Engineer: The target is large ribosomal subunit protein uL23 from Gammaproteobacteria: MNNQYVFKVALNATKAEIKKSVEQLFKVKVDNVRTLRVKGKVKRNKHGLSAKTTWKKAYVRLQQGQDIDFASID

The starting minibinder is: SEFELDKEFLERIIEIIERSIDKGPDEMMDALDELLREDEDPAVINRFASLFVVPDGPKEDPELARRQFRAVAKKIIRVLREELEELEEQ

Structure prediction before any mutation:
């Protein structure tokens, strides 16, 4: 892996906001962020059926030599 | 005030995350999206929405994905509670 992690993020989150959140939350340095909207499953809402997702994917690459250990985050 | 809206919003976000820990990341994101649609001030909503970076764990290992989600959700709750305490001290 190229120290790349995939997250679910809010649809309106910007790349700069995502970078800041990952760096603060996981105490790491982020090299690059890319985002991608994904296909959604059909969901019922108050206006009928919707196929929109409520989130998007963020592909976050960390600086070389860093990683996130989800078992020990605190 | 603007800080009071942030405080109330933080409390609602924390509640959603707490309810979602045993349900999963998709359910959490749906509930957060519903909250974001209710509010009148998108700038405040967008600021707090940026705090949600929830790992998209391995689909081939659902138990690991759930553990990663729960660990991150608990960490986010701690961060948000610290932010809430700072607002209350102002």
């Amino acid at each position: 892996m190229n120290n790349q992690y995939v997250f679910k993020v809010a649809l309106n989150a910007t790349k700069a906001e995502i970078k800041k959140s990952v760096e603060q939350l996981f105490k790491v340095k982020v090299d690059n962020v890319r985002t991608l909207r994904v296909k959604g499953k059909v969901k019922r809402n108050k206006h009928g059926l919707s196929a929109k997702t409520t989130w998007k994917k963020a592909y976050v690459r960390l600086q070389q030599g860093q990683d996130i250990d989800f078992a020990s985050i605190d | 005030s603007e800080f009071e809206l942030d405080k109330e919003f933080l409390e609602r976000i924390i509640e959603i995350i707490e309810r979602s820990i045993d349900k999963g990341p998709d359910e959490m994101m749906d509930a957060l999206d519903e909250l974001l649609r209710e509010d009148e001030d998108p700038a405040v909503i967008n600021r707090f929405a940026s705090l949600f970076v929830v790992p998209d764990g391995p689909k081939e290992d659902p138990e690991l994905a759930r553990r990663q989600f729960r660990a991150v959700a608990k960490k986010i709750i701690r961060v948000l509670r610290e932010e809430l305490e700072e607002l209350e001290e102002q």

No binder here has been made or tested; structures and binding outcomes alike are computed.

The first variant is D30Q, N46K, A49R and D56E. The binder's Asp30 contacts target Lys43 and Thr54, Asn46 hydrogen-bonds to target Asn12, Ala49 grazes that residue, and loop Asp56 meets target Val6 through Lys8 and Lys57. Are these edits likely to hurt the interaction?

Analyst: No, they are predicted to help, and all carry forward. Arg49, in helix 3, forms a salt bridge with target Glu17 and hydrogen-bonds to the Asn12 backbone. Glu56 keeps the bonds to target Val6 and Lys57, while Gln30 and Lys46 make little contact. Arginine's reach and charge may explain the gain, though no edit is isolated.

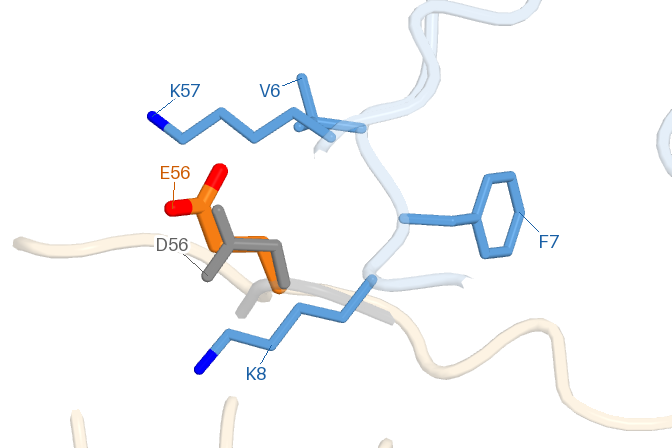
D56E is shown by target Val6, Phe7, Lys8 and Lys57, with the old side chain gray, the new orange and the target blue. Each close-up shows one of several predicted models, with close polar atoms joined by dashes; the text goes by what most predictions agree on, which may be fewer bonds.

Engineer: Besides those Arg49 and Glu56 contacts, helix 4 rests Gln68 on target Phe70 and Lys75 on target Leu25. With R49A, E56K, Q68E and K75R, is predicted binding tightened or loosened?

Analyst: Loosened, by the look of it. Glu68 stays on target Phe70 and Arg75 bonds to the target's Leu25 backbone, but the salt bridges from 49 and 56 vanish. Lys56 also lies against target Lys57, where like charges may repel.

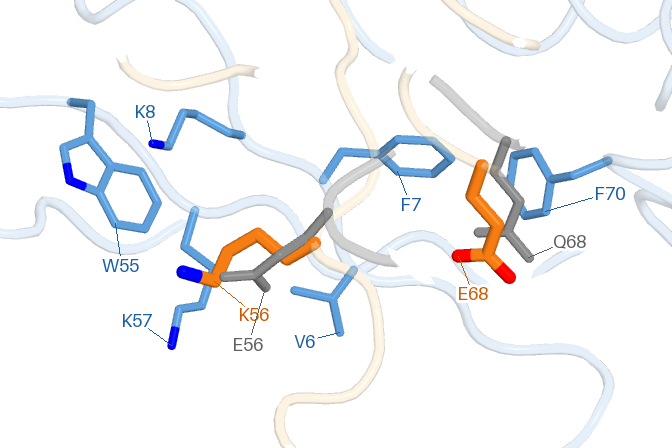
E56K and Q68E are shown with target Val6, Trp55, Lys57 and Phe70.

Engineer: In the binder's loop, Phe52 skims target Lys8 through Ala10, and Val53 nestles among target Phe7, Val9, Val22 and Phe26. Do F52Y, V53Y, E56I and K75V improve binding?

Analyst: No, predicted binding is worse. Both tyrosines and Ile56 pack more widely, and Val75 adds target Ile73. However, the bridge to target Lys57 goes, as does packing by binder Met29 and Asp33. The added bulk may shift helix 2.

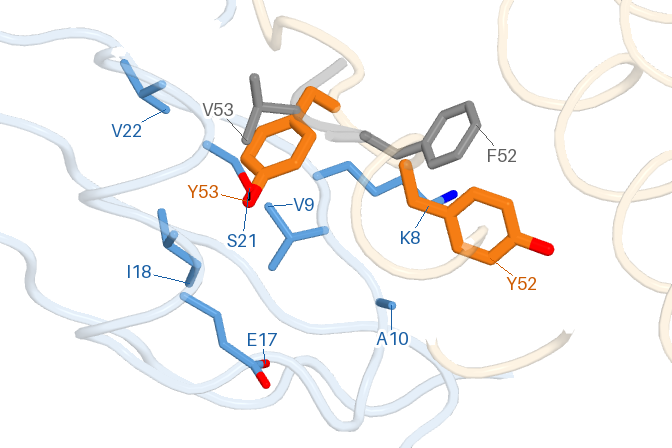
V53Y and F52Y are shown with target Val9, Ala10, Ile18, Ser21 and Val22.

Engineer: Next are L51K, F52L, V54A and K74R. Binder Leu51, Phe52 and Lys74 only brush the target, while Val54 pairs its backbone with that of target Lys8. Is the expected effect on affinity positive, negative or null?

Analyst: Null, in the prediction, so the edits are dropped. Lys51, Leu52 and Arg74 remain peripheral, and Ala54 keeps the backbone bond, which may explain the tolerance.

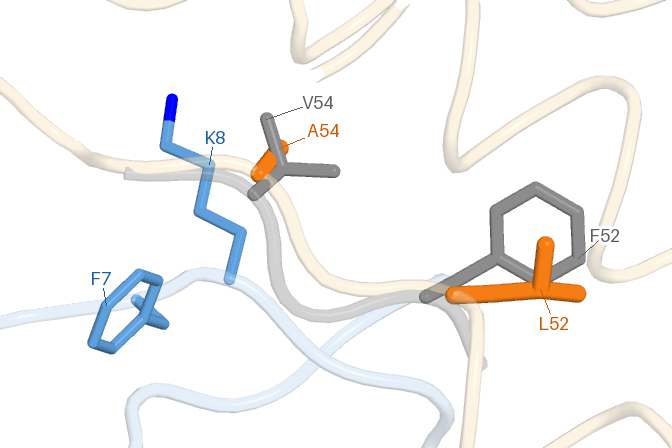
V54A and F52L are shown with target Phe7 and Lys8.

Engineer: Ala71, in binder helix 4, sits against target Ile73. What is the expected outcome of A71W relative to the best design so far?

Analyst: Likely impaired. Tryptophan adds target Phe26 and Phe70, but binder Val53 loses Phe26. The large ring may disturb neighbouring packing.

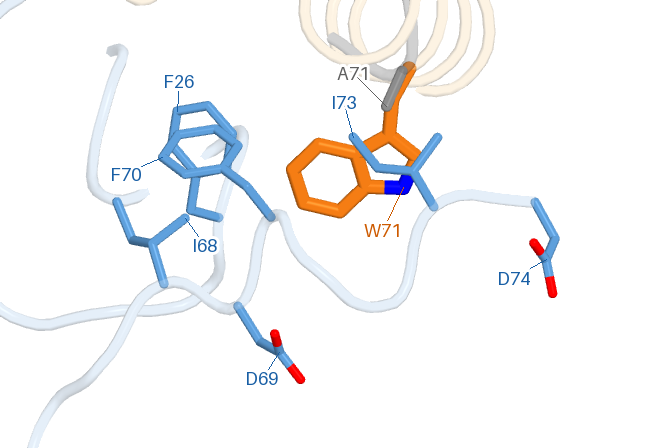
A71W is shown with target Phe26, Phe70 and Ile73.

Engineer: Binder Pro55 lies on target Phe7 and Phe70, between Val53's hydrophobic contacts and Glu56's salt bridge. Are V53T, P55R and E56H likely to hurt?

Analyst: Yes, the predicted loss is large. The binder cannot be placed reliably, so its new contacts are unknown. Putting polar groups against a hydrophobic patch while removing the acid could undo the loop's fit.

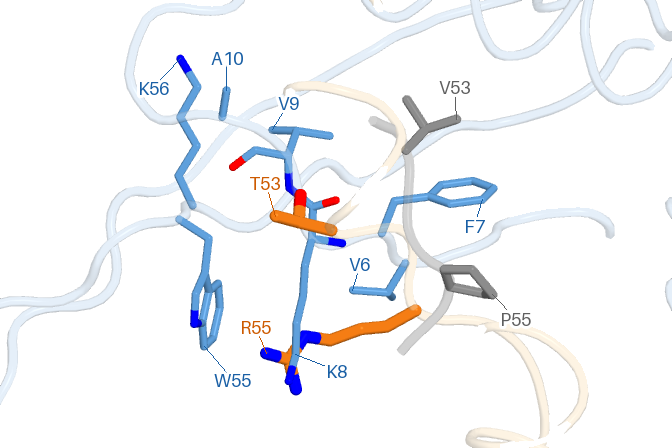
V53T and P55R are laid onto the earlier design's pose, with target Val6 through Ala10 and Trp55.

Engineer: Binder Met29 touches target Lys8, Val9 and Trp55, and Arg78 bonds to the target's Ile73 backbone. Arg49 still bridges to target Glu17, and Phe52 is peripheral. Do M29A, R49K, F52W and R78F tighten or loosen binding?

Analyst: They loosen it, as modelled. Trp52 reaches target Val9 and Trp55, but Ala29 and Phe78 have no lasting contact. Lys49 touches target Ala10 and Asn12 without arginine's bonds, suggesting that charge alone may not suffice.

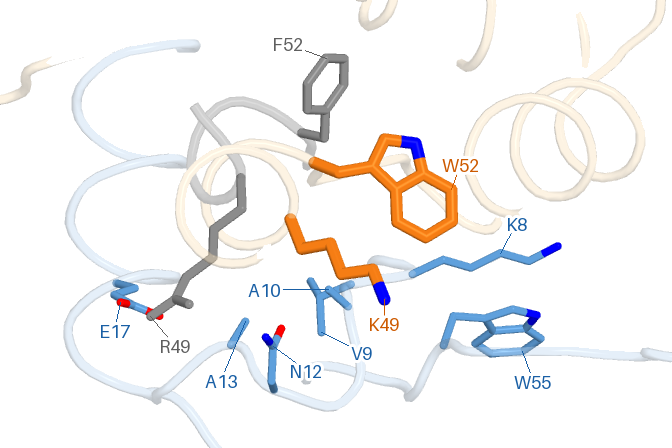
R49K and F52W are shown with target Val9, Ala10, Asn12, Glu17 and Trp55.

Engineer: Binder Asp33 leans on target Thr54, Arg49 holds target Asn12 and Glu17, and Pro55 covers target Phe7 and Phe70. Do D33E, R49Y and P55V improve binding?

Analyst: No, predicted binding falls sharply. Glu33 moves to target Thr53 and Val55 keeps proline's partners, but Tyr49 disengages. Losing arginine's bonds or proline's rigidity could be responsible.

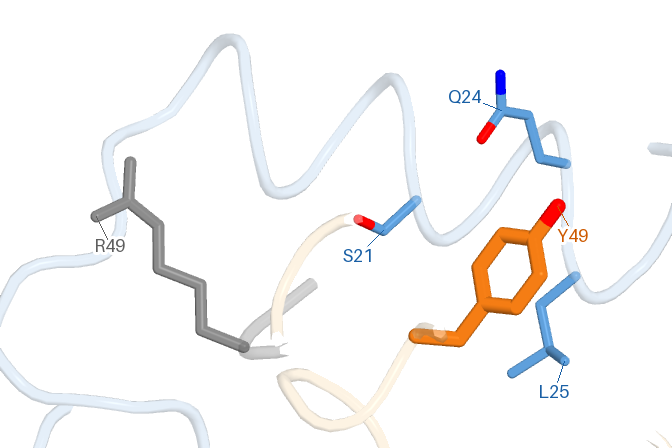
R49Y is shown with target Ser21, Gln24 and Leu25, the old binder laid onto the new pose.

Engineer: R49H, V54M, P55Y and Q68L alter the binder's partners for target Glu17, Lys8, Phe7 and Phe70, respectively. Is the effect on affinity positive, negative or null?

Analyst: Strongly negative, by prediction. His49 only grazes target Glu17. Met54 keeps the backbone bond, Tyr55 adds target Tyr5, and Leu68 stays on target Phe70. The lost salt bridge is one suspect, but the edits cannot be separated.

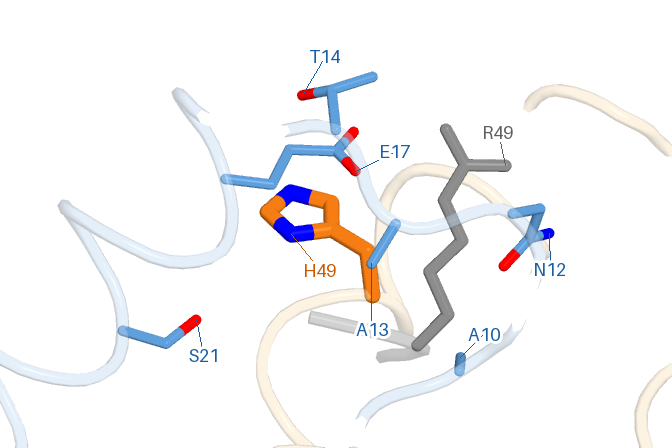
R49H is shown with target Ala10, Asn12 and Glu17.

Engineer: Binder Val72 touches target Phe26, Phe70 and Ile73, while Asp61, Arg70 and Ala73 have no stable target partners. What is expected of D61N, R70K, V72T and A73V?

Analyst: Binding is likely comparable to the best design so far, which stays. Thr72 retains only target Phe26, though its valine-like shape may suffice. The other edited residues remain off the interface.

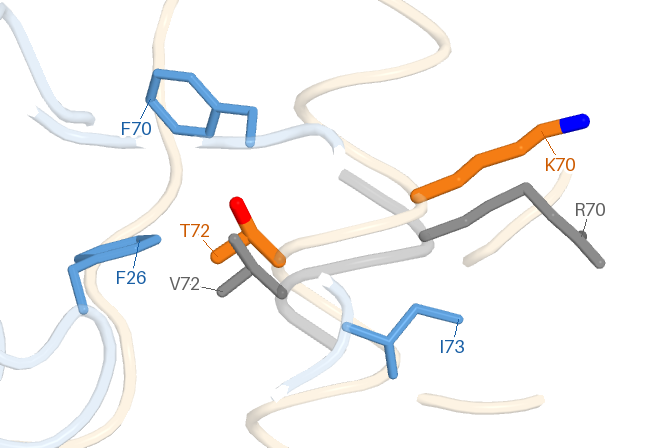
V72T and R70K are shown with target Phe26, Phe70 and Ile73.

Engineer: The loop's Val54 shares a backbone hydrogen bond with target Lys8. Is V54L likely to hurt?

Analyst: No, it is predicted to help, and it carries forward. The bond persists, while binder Asp26 gains packing on target Trp55, and Met29 on target Ala10. Leucine gains no contact itself, so it may act indirectly by settling helix 2.

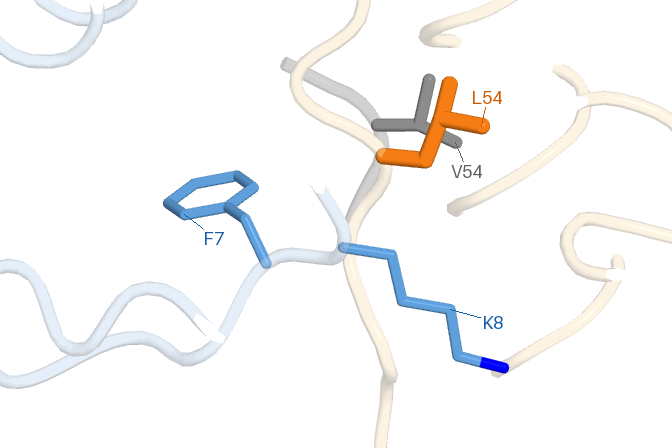
V54L is shown with target Phe7 and Lys8.

Engineer: Binder Gln68 rests on target Phe70. With Q68L alone, is binding tightened or loosened?

Analyst: Greatly loosened, in the prediction. Leu68 still touches Phe70, so local contacts do not explain it. Farther away, binder Arg49 loses its bonds to target Asn12 and Glu17, suggesting a shifted pose.

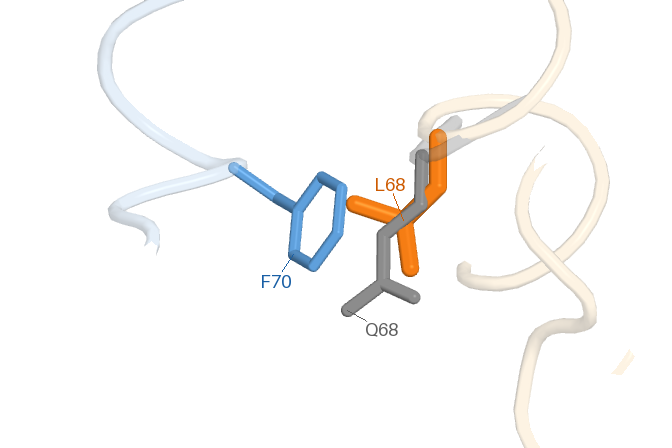
Q68L is shown with target Phe70.

Engineer: Binder Val72 meets target Phe26, Phe70 and Ile73. Does V72A improve binding?

Analyst: No, it is predicted to bind worse. Alanine retains only target Phe26. So does the tolerated threonine, so the difference may lie in how well a branched side chain fills the space.

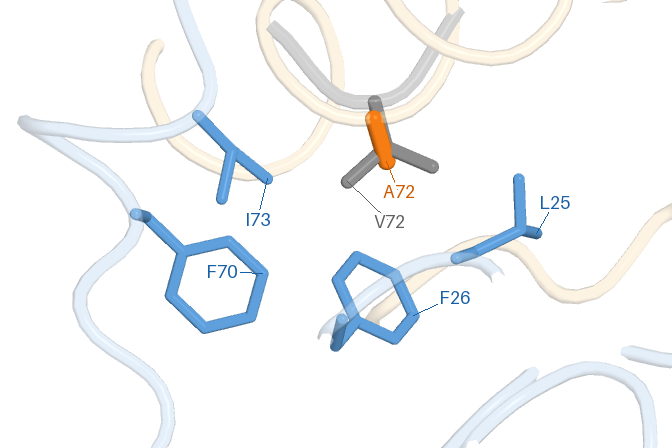
V72A is shown with target Leu25, Phe26, Phe70 and Ile73.

Engineer: In helix 2, Ala31 is off the interface and Asp33 touches target Thr54. In helix 3, Ser50 touches target Glu17 and hydrogen-bonds to target Ser21. Is the effect of A31E, D33E and S50G positive, negative or null?

Analyst: Positive for predicted affinity, and all carry forward. Glu33 reaches target Ala10 and Leu11, bonding to the latter's backbone, while Glu31 stays clear. Gly50 keeps a backbone bond to target Ser21, and its neighbours Arg49 and Leu51 gain packing on target Glu17 and Leu25. Longer reach at 33 and closer approach at 50 may both contribute.

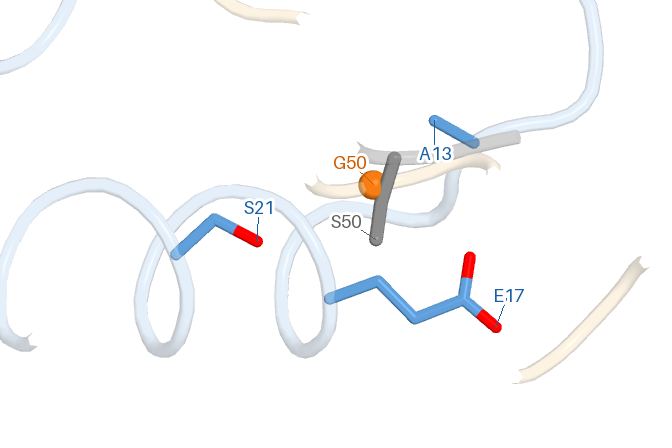
S50G is shown with target Ala13, Glu17 and Ser21.

Engineer: Gly50 holds target Ser21 through its backbone. What is expected of G50L relative to the best design so far?

Analyst: Predicted binding is severely impaired. Leu50 keeps that bond and touches target Glu17, but binder Leu51 loses target Leu25. The bulk probably props helix 3 away.

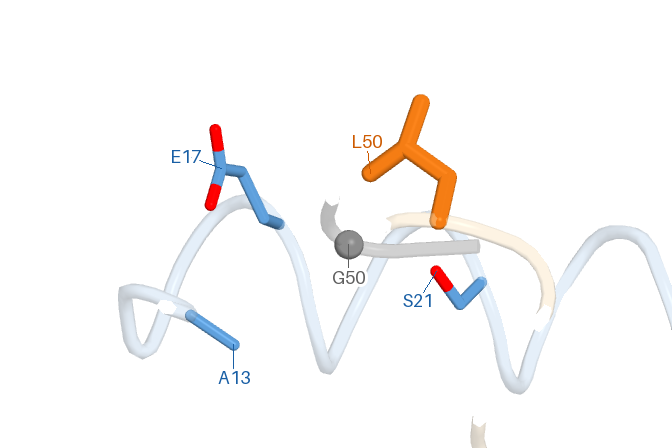
G50L is shown with target Ala13, Glu17 and Ser21.

Engineer: Binder Val72 now contacts target Phe26 and Phe70. Is V72T alone likely to hurt?

Analyst: No, predicted binding stays about the same, and valine is retained. Thr72 touches only target Phe26, again suggesting that shape matters more here than strict hydrophobicity.

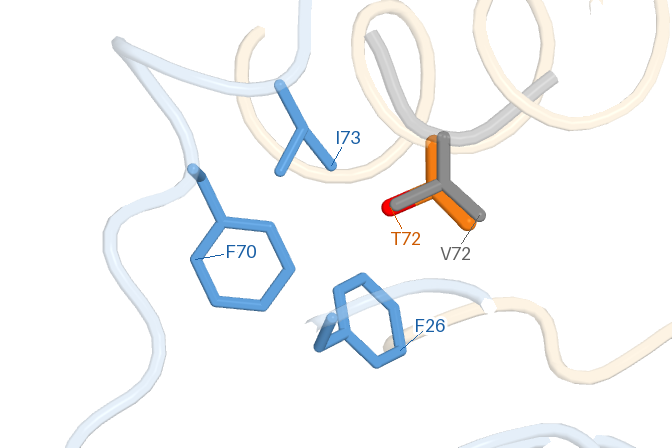
V72T is shown with target Phe26, Phe70 and Ile73.

Engineer: Which design is best overall?

Analyst: The one carrying D30Q, A31E, D33E, N46K, A49R, S50G, V54L and D56E. It is predicted to bind far better than the start, with a confidently modelled interface: SEFELDKEFLERIIEIIERSIDKGPDEMMQELEELLREDEDPAVIKRFRGLFVLPEGPKEDPELARRQFRAVAKKIIRVLREELEELEEQ

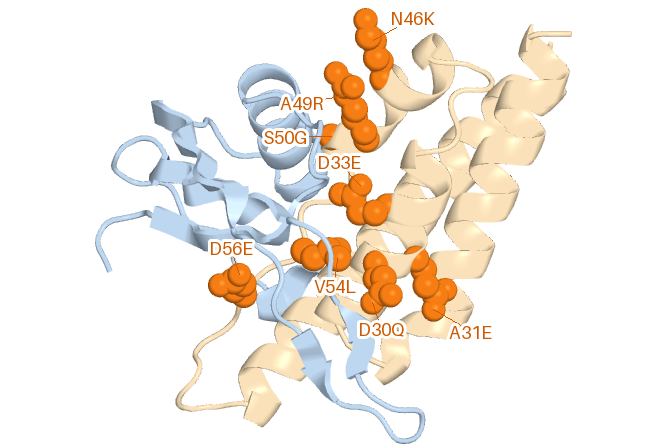
The final complex has the target pale blue, the binder pale orange and side chains differing from the start as orange spheres.

Engineer: What does this target want from a binder?

Analyst: The predictions favor a loop whose backbone at 54 and 56 pairs with target Lys8 and Val6, with leucine preferred over valine at 54. Val53 and Pro55 cover the hydrophobic patch around target Phe7, flanked by Glu56 bridging to target Lys57 and Arg49 to target Glu17. Met29 and Glu33 add contacts around target Ala10. Apart from Leu54, these preferences rest on combined edits.

Single edits favor keeping binder positions 50 and 71 small, glutamine at 68, and valine or threonine at 72. The predictions argue against bulk at 50 or 71, leucine at 68 and alanine at 72, and less directly against replacing Arg49 or the loop's Val53, Pro55 and Glu56. A larger side chain that touches more of this target often fares worse.